Designing an antibody Fv against EPIC2B

EPIC2B is a cystatin-like cysteine protease inhibitor from the oomycete family Peronosporaceae. The site addressed here spans several strands and their adjoining loops, with a mix of hydrophobic, polar and charged side chains.

Target sequence: MSFLRPTLALLAVTALVTTSAQLNGYSKKEVTPEDTELLQKAQSNVSAYNSDVTSRICYLKVDSLETQVVSGENYKFHVSGCSVNSDKELGGCANQNCESSKYDIVIYSQSWTNTLKVTSITPAN

Starting Fv: VH: QVQLVQSGAEVKKPGSSVKVSCKASGYSITQYDPHWVRQAPGQGLEWIGVIIAVIDFPAYNQKFKGRATITADKSTSTAYMELSSLRSEDTAVYYCARSPSERQGPGLILDVWGQGTLVTVSS VL: QIQLTQSPSSLSASVGDRVTITCSASSSVSYMYWYQQKPGKAPKAWIYKTSNLISGVPSRFSGSGSGTDYTLTISSLQPEDFATYYCQQYSDSTWTFGGGTKVEIK

The predicted pose of the binder on its target:
Amino acid sequence: MSFLRPTLALLAVTALVTTSAQLNGYSKKEVTPEDTELLQKAQSNVSAYNSDVTSRICYLKVDSLETQVVSGENYKFHVSGCSVNSDKELGGCANQNCESSKYDIVIYSQSWTNTLKVTSITPAN
Amino acid sequence: QVQLVQSGAEVKKPGSSVKVSCKASGYSITQYDPHWVRQAPGQGLEWIGVIIAVIDFPAYNQKFKGRATITADKSTSTAYMELSSLRSEDTAVYYCARSPSERQGPGLILDVWGQGTLVTVSS
Amino acid sequence: QIQLTQSPSSLSASVGDRVTITCSASSSVSYMYWYQQKPGKAPKAWIYKTSNLISGVPSRFSGSGSGTDYTLTISSLQPEDFATYYCQQYSDSTWTFGGGTKVEIK
Repeated sequence: MSFLRPTLALLAVTALVTTSAQLNGYSKKEVTPEDTELLQKAQSNVSAYNSDVTSRICYLKVDSLETQVVSGENYKFHVSGCSVNSDKELGGCANQNCESSKYDIVIYSQSWTNTLKVTSITPAN
Repeated sequence: QVQLVQSGAEVKKPGSSVKVSCKASGYSITQYDPHWVRQAPGQGLEWIGVIIAVIDFPAYNQKFKGRATITADKSTSTAYMELSSLRSEDTAVYYCARSPSERQGPGLILDVWGQGTLVTVSS
Repeated sequence: QIQLTQSPSSLSASVGDRVTITCSASSSVSYMYWYQQKPGKAPKAWIYKTSNLISGVPSRFSGSGSGTDYTLTISSLQPEDFATYYCQQYSDSTWTFGGGTKVEIK
């Protein structure tokens, strides 16, 4: 009898693990070299920007990263960076002494369609 | 619980257009990409295209490029497929279906299908 | 775009028979996917990533293959298995289906 304590634990675990509320938000992720390569590839390339993304920055450092599972993956990079006036200045900051602010950079990635898009760049606190 | 519900059957004349809707319930179309697949009577399955609803980005089978338009409304979790310049060969059942992300367990398989929408193109 | 050729296009078999359906790709693919469709109904996902059964698919079904040559096998055919089976692949942002194999009662 003790071995078969109600298997409802499997039900509760299954319900928790398989909830379809994948839009609930971002999960913190440790930044890897692959993540910083993804950031550089997308953020330094203005042709990867959605047309409504008008902010132009360079980044000094990545402070943290969150990811959200959607049909592909959203990467929200929390960066310290500076406003720039030219598309040639995108990516890592050449001027390390610029007046920095916090920004959130959102990048959508889906490998099978070869999709990599900067969907948002917004000031942060 | 998870389901795709499509708009009803349509009868169209050659040269016209049709727009089929597909409403997702139990999930959001930003979680799984909507696909469109058709099947002519007695024939096999033919992929029309997909929309990455989260970024509003469609991709098409080359055969349908220029005639098919796939869109999505994220606020209603509804995908649409419009096919223009209809011909009798376009008579088929049109299915919407969803795919998980390629990194999720089943990968890129159409795991949930709508009930199908019969489109009949006749004079 | 990669073409998928299924063989045979149809077959007749008895309950209890071993059935093998093939799917040949015009060039190498990483995985093959399979669907079951009964008349008047939408297809159902059946086998993913070549050899993995969708939840609820009976264990008499199996998938195998690599490169250009893939198979779906039913070890002991049952009455509910009479249907049309389609293979599918994706590459270069394009999805293609095989022409289907209709499994009929003898």

Nothing here is measured in a lab, since the structures and all effects on binding are computed predictions. Antibody residues are marked HC (heavy chain) or LC (light chain), and all others belong to the target. Numbering runs sequentially along each chain.

At the start, HC T30 and HC D33 hydrogen bond to target S71, and HC R103 forms a salt bridge with E73. Aliphatic side chains in CDR-H2 meet Y108, while residues from both chains surround W112.

Variant 1. Q: What happens with T to I at HC position 30 and Q to M at HC position 31? A: Predicted affinity is higher, and both mutations are kept. HC I30 retains the backbone hydrogen bond with S71 and also rests against V70. HC M31 settles on V70 too, where glutamine only grazed the surface. Covering this valine with nonpolar side chains probably helps, though neither mutation is tested alone.

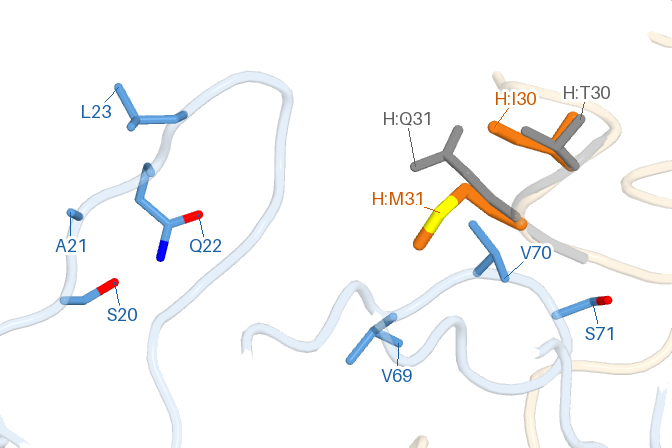
HC T30 to I and HC Q31 to M near target L23, V70 and S71, with old side chains gray, new ones orange and target residues blue. Only one of the repeated predictions is pictured each time, with dashes for its possible hydrogen bonds; some don't hold up in repeat predictions, and the text doesn't count them.

Variant 2. Q: How about D to L at HC position 33 with S to W at LC position 93? A: This variant is far inferior by the score to the best design so far. HC D33 hydrogen bonds to S71 and Q110, and LC S93 to the backbone of T113. The mutant cannot be placed reliably, so its contacts are unknown. Leucine's side chain cannot hydrogen bond and tryptophan is much bulkier than serine, so either could be responsible.

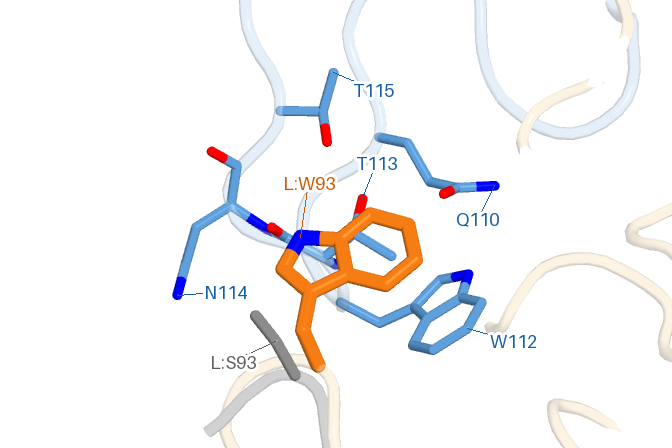
LC S93 to W, overlaid on the earlier pose beside target W112, T113 and N114.

Variant 3. Q: What if D to L at HC position 33 comes with L to Y at HC position 108? A: The pair underperforms badly in silico. It removes the aspartate that bonds to S71 and Q110 and enlarges a side chain lying against W112. No dependable binding arrangement emerges. The repeated mutation casts suspicion on HC L33, without clearing its partner.

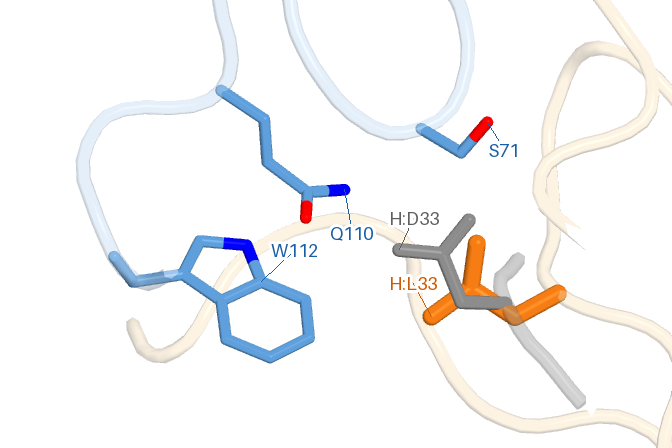
HC D33 to L with target S71, Q110 and W112.

Variant 4. Q: How do D to N at HC position 33 and V to A at HC position 54 fare? A: Together they are predicted to be strongly deleterious, and the modelled complex is again uncertain. Asparagine keeps aspartate's shape but loses its charge and turns an acceptor into a donor. Alanine shortens a side chain that touches V70 and Y108. Three large losses now involve HC D33, which suggests that it matters, although each includes a second mutation.

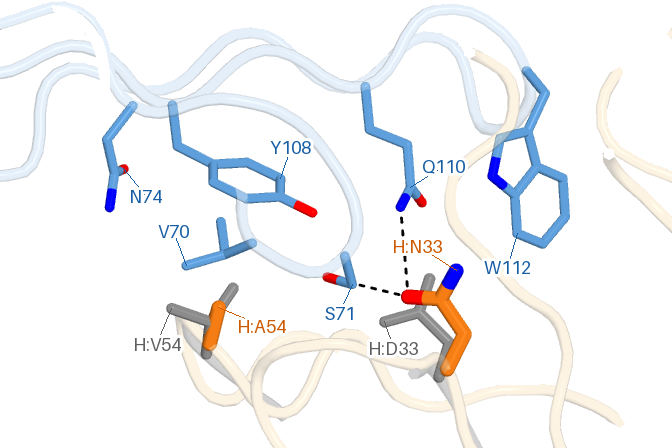
HC D33 to N and HC V54 to A among target V70, S71, Y108 and Q110.

Variant 5. Q: What does S to Q at HC position 101 do alone? A: It outperforms the best design so far in silico and is carried forward. Serine sits against S71, whereas the longer glutamine hydrogen bonds to the backbone of V70. Elsewhere, HC I55 gains contact with T119 and LC Y90 with T113, while HC H35 and HC V50 leave W112 and HC I52 leaves Q110. The benefit may come from the new bond or from this wider shift.

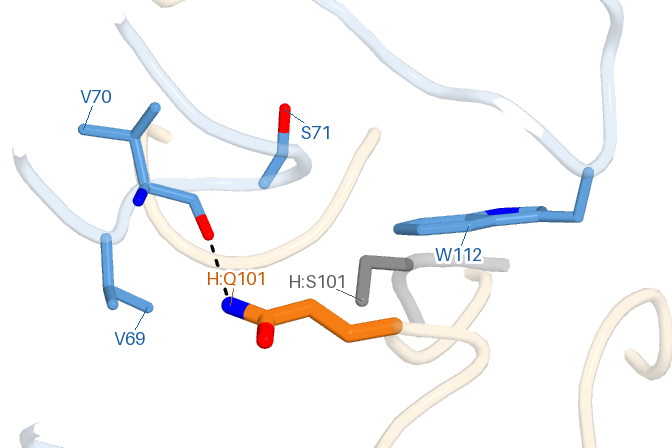
HC S101 to Q near target V70, S71 and W112, with the old binder overlaid on the new pose.

Variant 6. Q: What follows from M to Y at HC position 31 and L to W at HC position 108? A: Predicted affinity is lower, so neither is kept. HC Y31 holds V70 but lacks methionine's contact with L23, while HC W108 keeps W112 and adds T113. HC R103 also reaches W112, but HC E102 loses it, HC I30 loses L23 and LC Y90 loses T113. The larger rings may be displacing their neighbours.

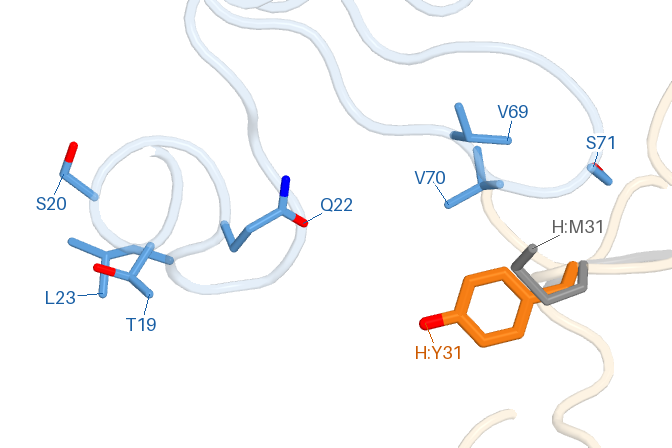
HC M31 to Y beside target L23, V69 and V70.

Variant 7. Q: And I to R at HC position 55 with F to W at HC position 57? A: By the score, the result is far inferior. HC I55 lies against Y108, K117 and T119, and HC F57 against K117. Their replacements have no trustworthy placement. Arginine would bring positive charge near a lysine, and tryptophan would add bulk, so repulsion and crowding are both plausible.

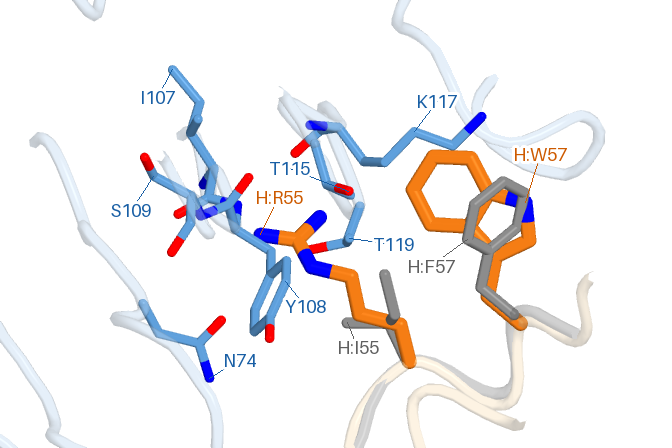
HC I55 to R and HC F57 to W, overlaid on the earlier pose by target Y108, K117 and T119.

Variant 8. Q: What is the effect of F to D at HC position 57 and G to P at HC position 107? A: The combination is predicted to be beneficial and becomes the best design so far. HC P107 leans on W112, where glycine had no lasting contact, and may also stiffen CDR-H3. HC D57 touches K117 less than phenylalanine did, but its charge complements the lysine. Either mutation could supply the gain.

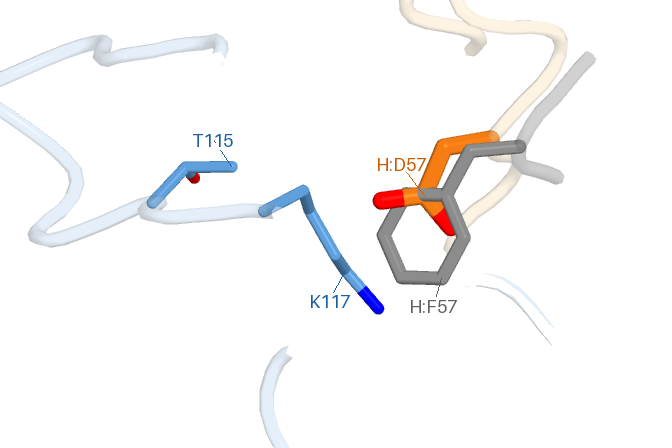
HC F57 to D with target T115 and K117.

Variant 9. Q: Where do S to Y at HC position 28 and R to G at HC position 103 lead? A: This variant underperforms in silico and is set aside. HC Y28 reaches L23 from a position that had no consistent contact. HC G103 gives up arginine's contact with V69 and its salt bridge to E73. Glycine may also loosen the loop, or the tyrosine may carry its own cost, so the lost contacts need not be the cause.

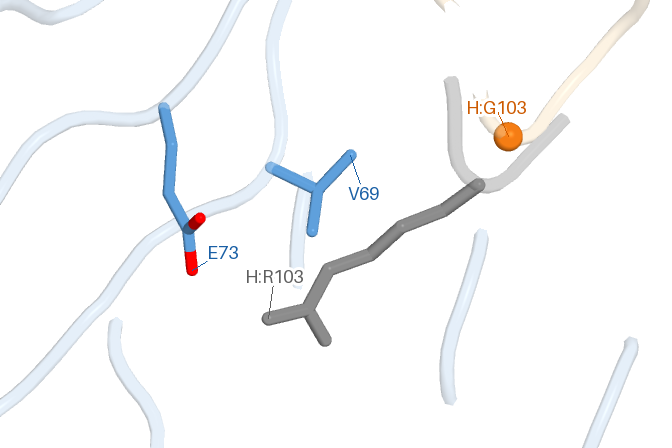
HC R103 to G with target V69 and E73.

Variant 10. Q: What about G to D at HC position 26 and I to P at HC position 52? A: These mutations are predicted to be deleterious and are dropped. HC D26 loses glycine's faint contacts with T18 and S20. HC P52 only brushes S71 and Y108, whereas isoleucine sits firmly on the tyrosine, and the bond from HC Q101 to V70 disappears. Proline may cover Y108 poorly or distort CDR-H2, though its effect is not isolated.

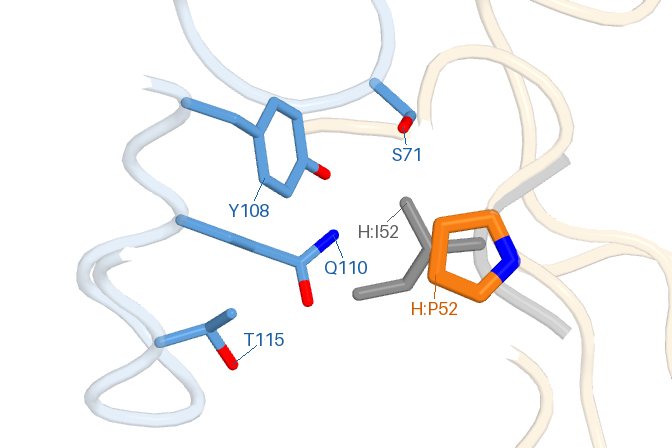
HC I52 to P near target S71, Y108 and Q110.

Variant 11. Q: How does the design respond to I to V at HC position 55 and Q to G at HC position 101? A: It is superior by the score, and both mutations stay. HC V55 keeps Y108 and T119 but releases K117, which HC D57 now lies against. HC G101 only skims S71 and W112, and HC Q104 takes over the hydrogen bond to the V70 backbone. The smaller residues may give their neighbours room to settle.

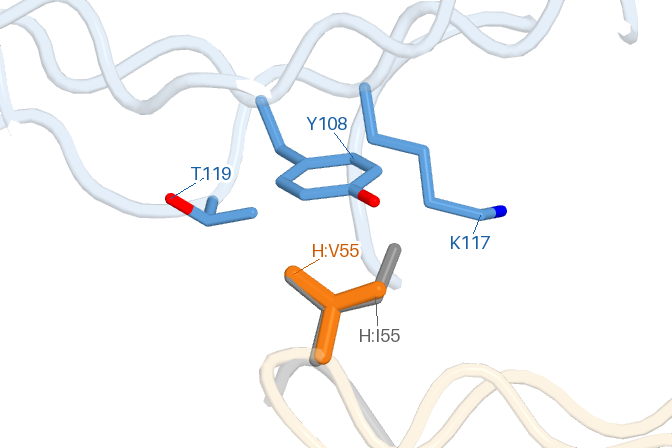
HC I55 to V with target Y108, K117 and T119.

Variant 12. Q: What comes of I to Y at HC position 30 and M to Y at HC position 31? A: Predicted affinity is about unchanged, and the best design so far stands. HC Y30 keeps the backbone bond to S71 but loses V70, while HC Y31 keeps V70 but loses V69. The bond from HC Q104 to V70 also goes. These contacts do not explain why the result holds steady.

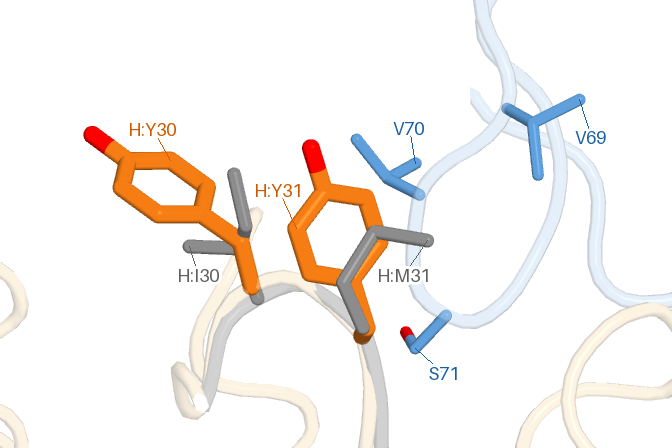
HC I30 to Y and HC M31 to Y beside target V69, V70 and S71.

Variant 13. Q: What does R to S at HC position 103 do by itself? A: It is predicted to be roughly neutral and is not adopted. Serine loses the salt bridge to E73 and hardly reaches V69. The bridge therefore seems to add little, perhaps because water competes for both charges. This points to glycine itself or HC Y28 as the likelier problem in variant 9.

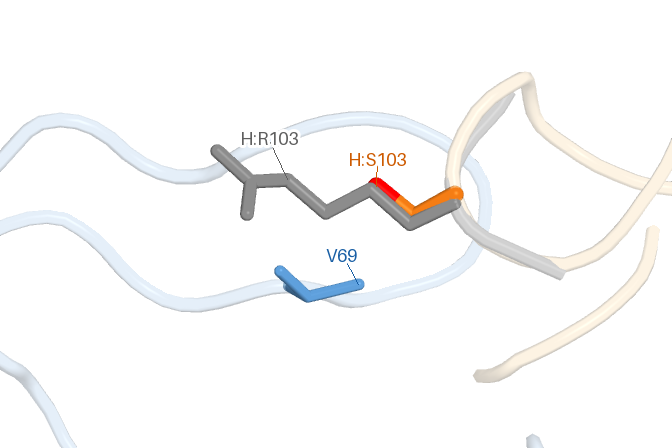
HC R103 to S beside target V69, with the old binder overlaid on the new pose.

Variant 14. Q: How do V to H at HC position 54 and W to S at LC position 95 compare? A: Predicted affinity is lower than for the best design so far. HC H54 keeps V70 and Y108 and adds a hydrogen bond to N74, and HC I52 regains Q110. However, HC V55 loses T119, LC Y90 loses T113 and HC Q104 loses its bond to V70. Neither residue at LC position 95 touches the target consistently here, but tryptophan may support nearby loops, so either mutation could be at fault.

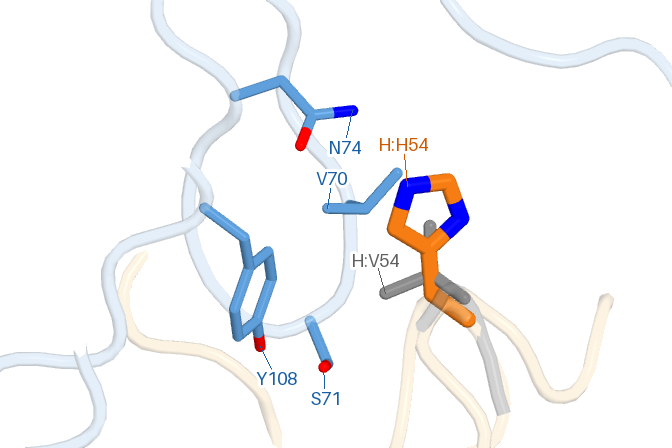
HC V54 to H among target V70, N74 and Y108.

The best design overall is variant 11, whose predicted affinity is far higher than that of the start and whose interface is modelled with confidence. It differs by carrying HC I30, HC M31, HC V55, HC D57, HC G101 and HC P107.

Final Fv: VH: QVQLVQSGAEVKKPGSSVKVSCKASGYSIIMYDPHWVRQAPGQGLEWIGVIIAVVDDPAYNQKFKGRATITADKSTSTAYMELSSLRSEDTAVYYCARSPGERQGPPLILDVWGQGTLVTVSS VL: QIQLTQSPSSLSASVGDRVTITCSASSSVSYMYWYQQKPGKAPKAWIYKTSNLISGVPSRFSGSGSGTDYTLTISSLQPEDFATYYCQQYSDSTWTFGGGTKVEIK

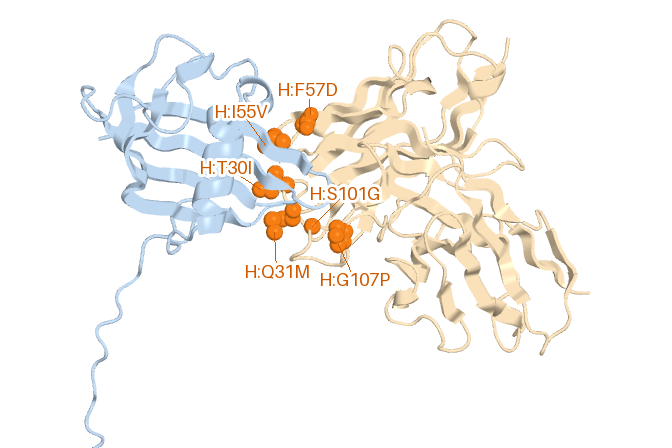
The final complex, with the target pale blue, the binder pale orange and side chains that differ from the start as orange spheres.

So what does EPIC2B want from a binder? The predictions favor nonpolar cover over three areas: HC I30 and HC M31 on V70; HC I52, HC V54 and HC V55 on Y108; and HC P107 and HC L108 on W112. Among polar groups, they favor aspartate at HC position 33 for S71 and Q110, and the best design also pairs HC D57 with K117 in a salt bridge. A small residue suits HC position 101 when HC Q104 bonds to the V70 backbone. The salt bridge to E73 appears optional, and tyrosines at HC positions 30 and 31 are tolerated together.

The predictions argue against replacing HC D33, putting positive charge or more bulk near K117, and enlarging HC L108. They also disfavor proline at HC position 52 and alanine or histidine at HC position 54. Each of these cautions rests on paired mutations, so the blame on any single position remains an inference.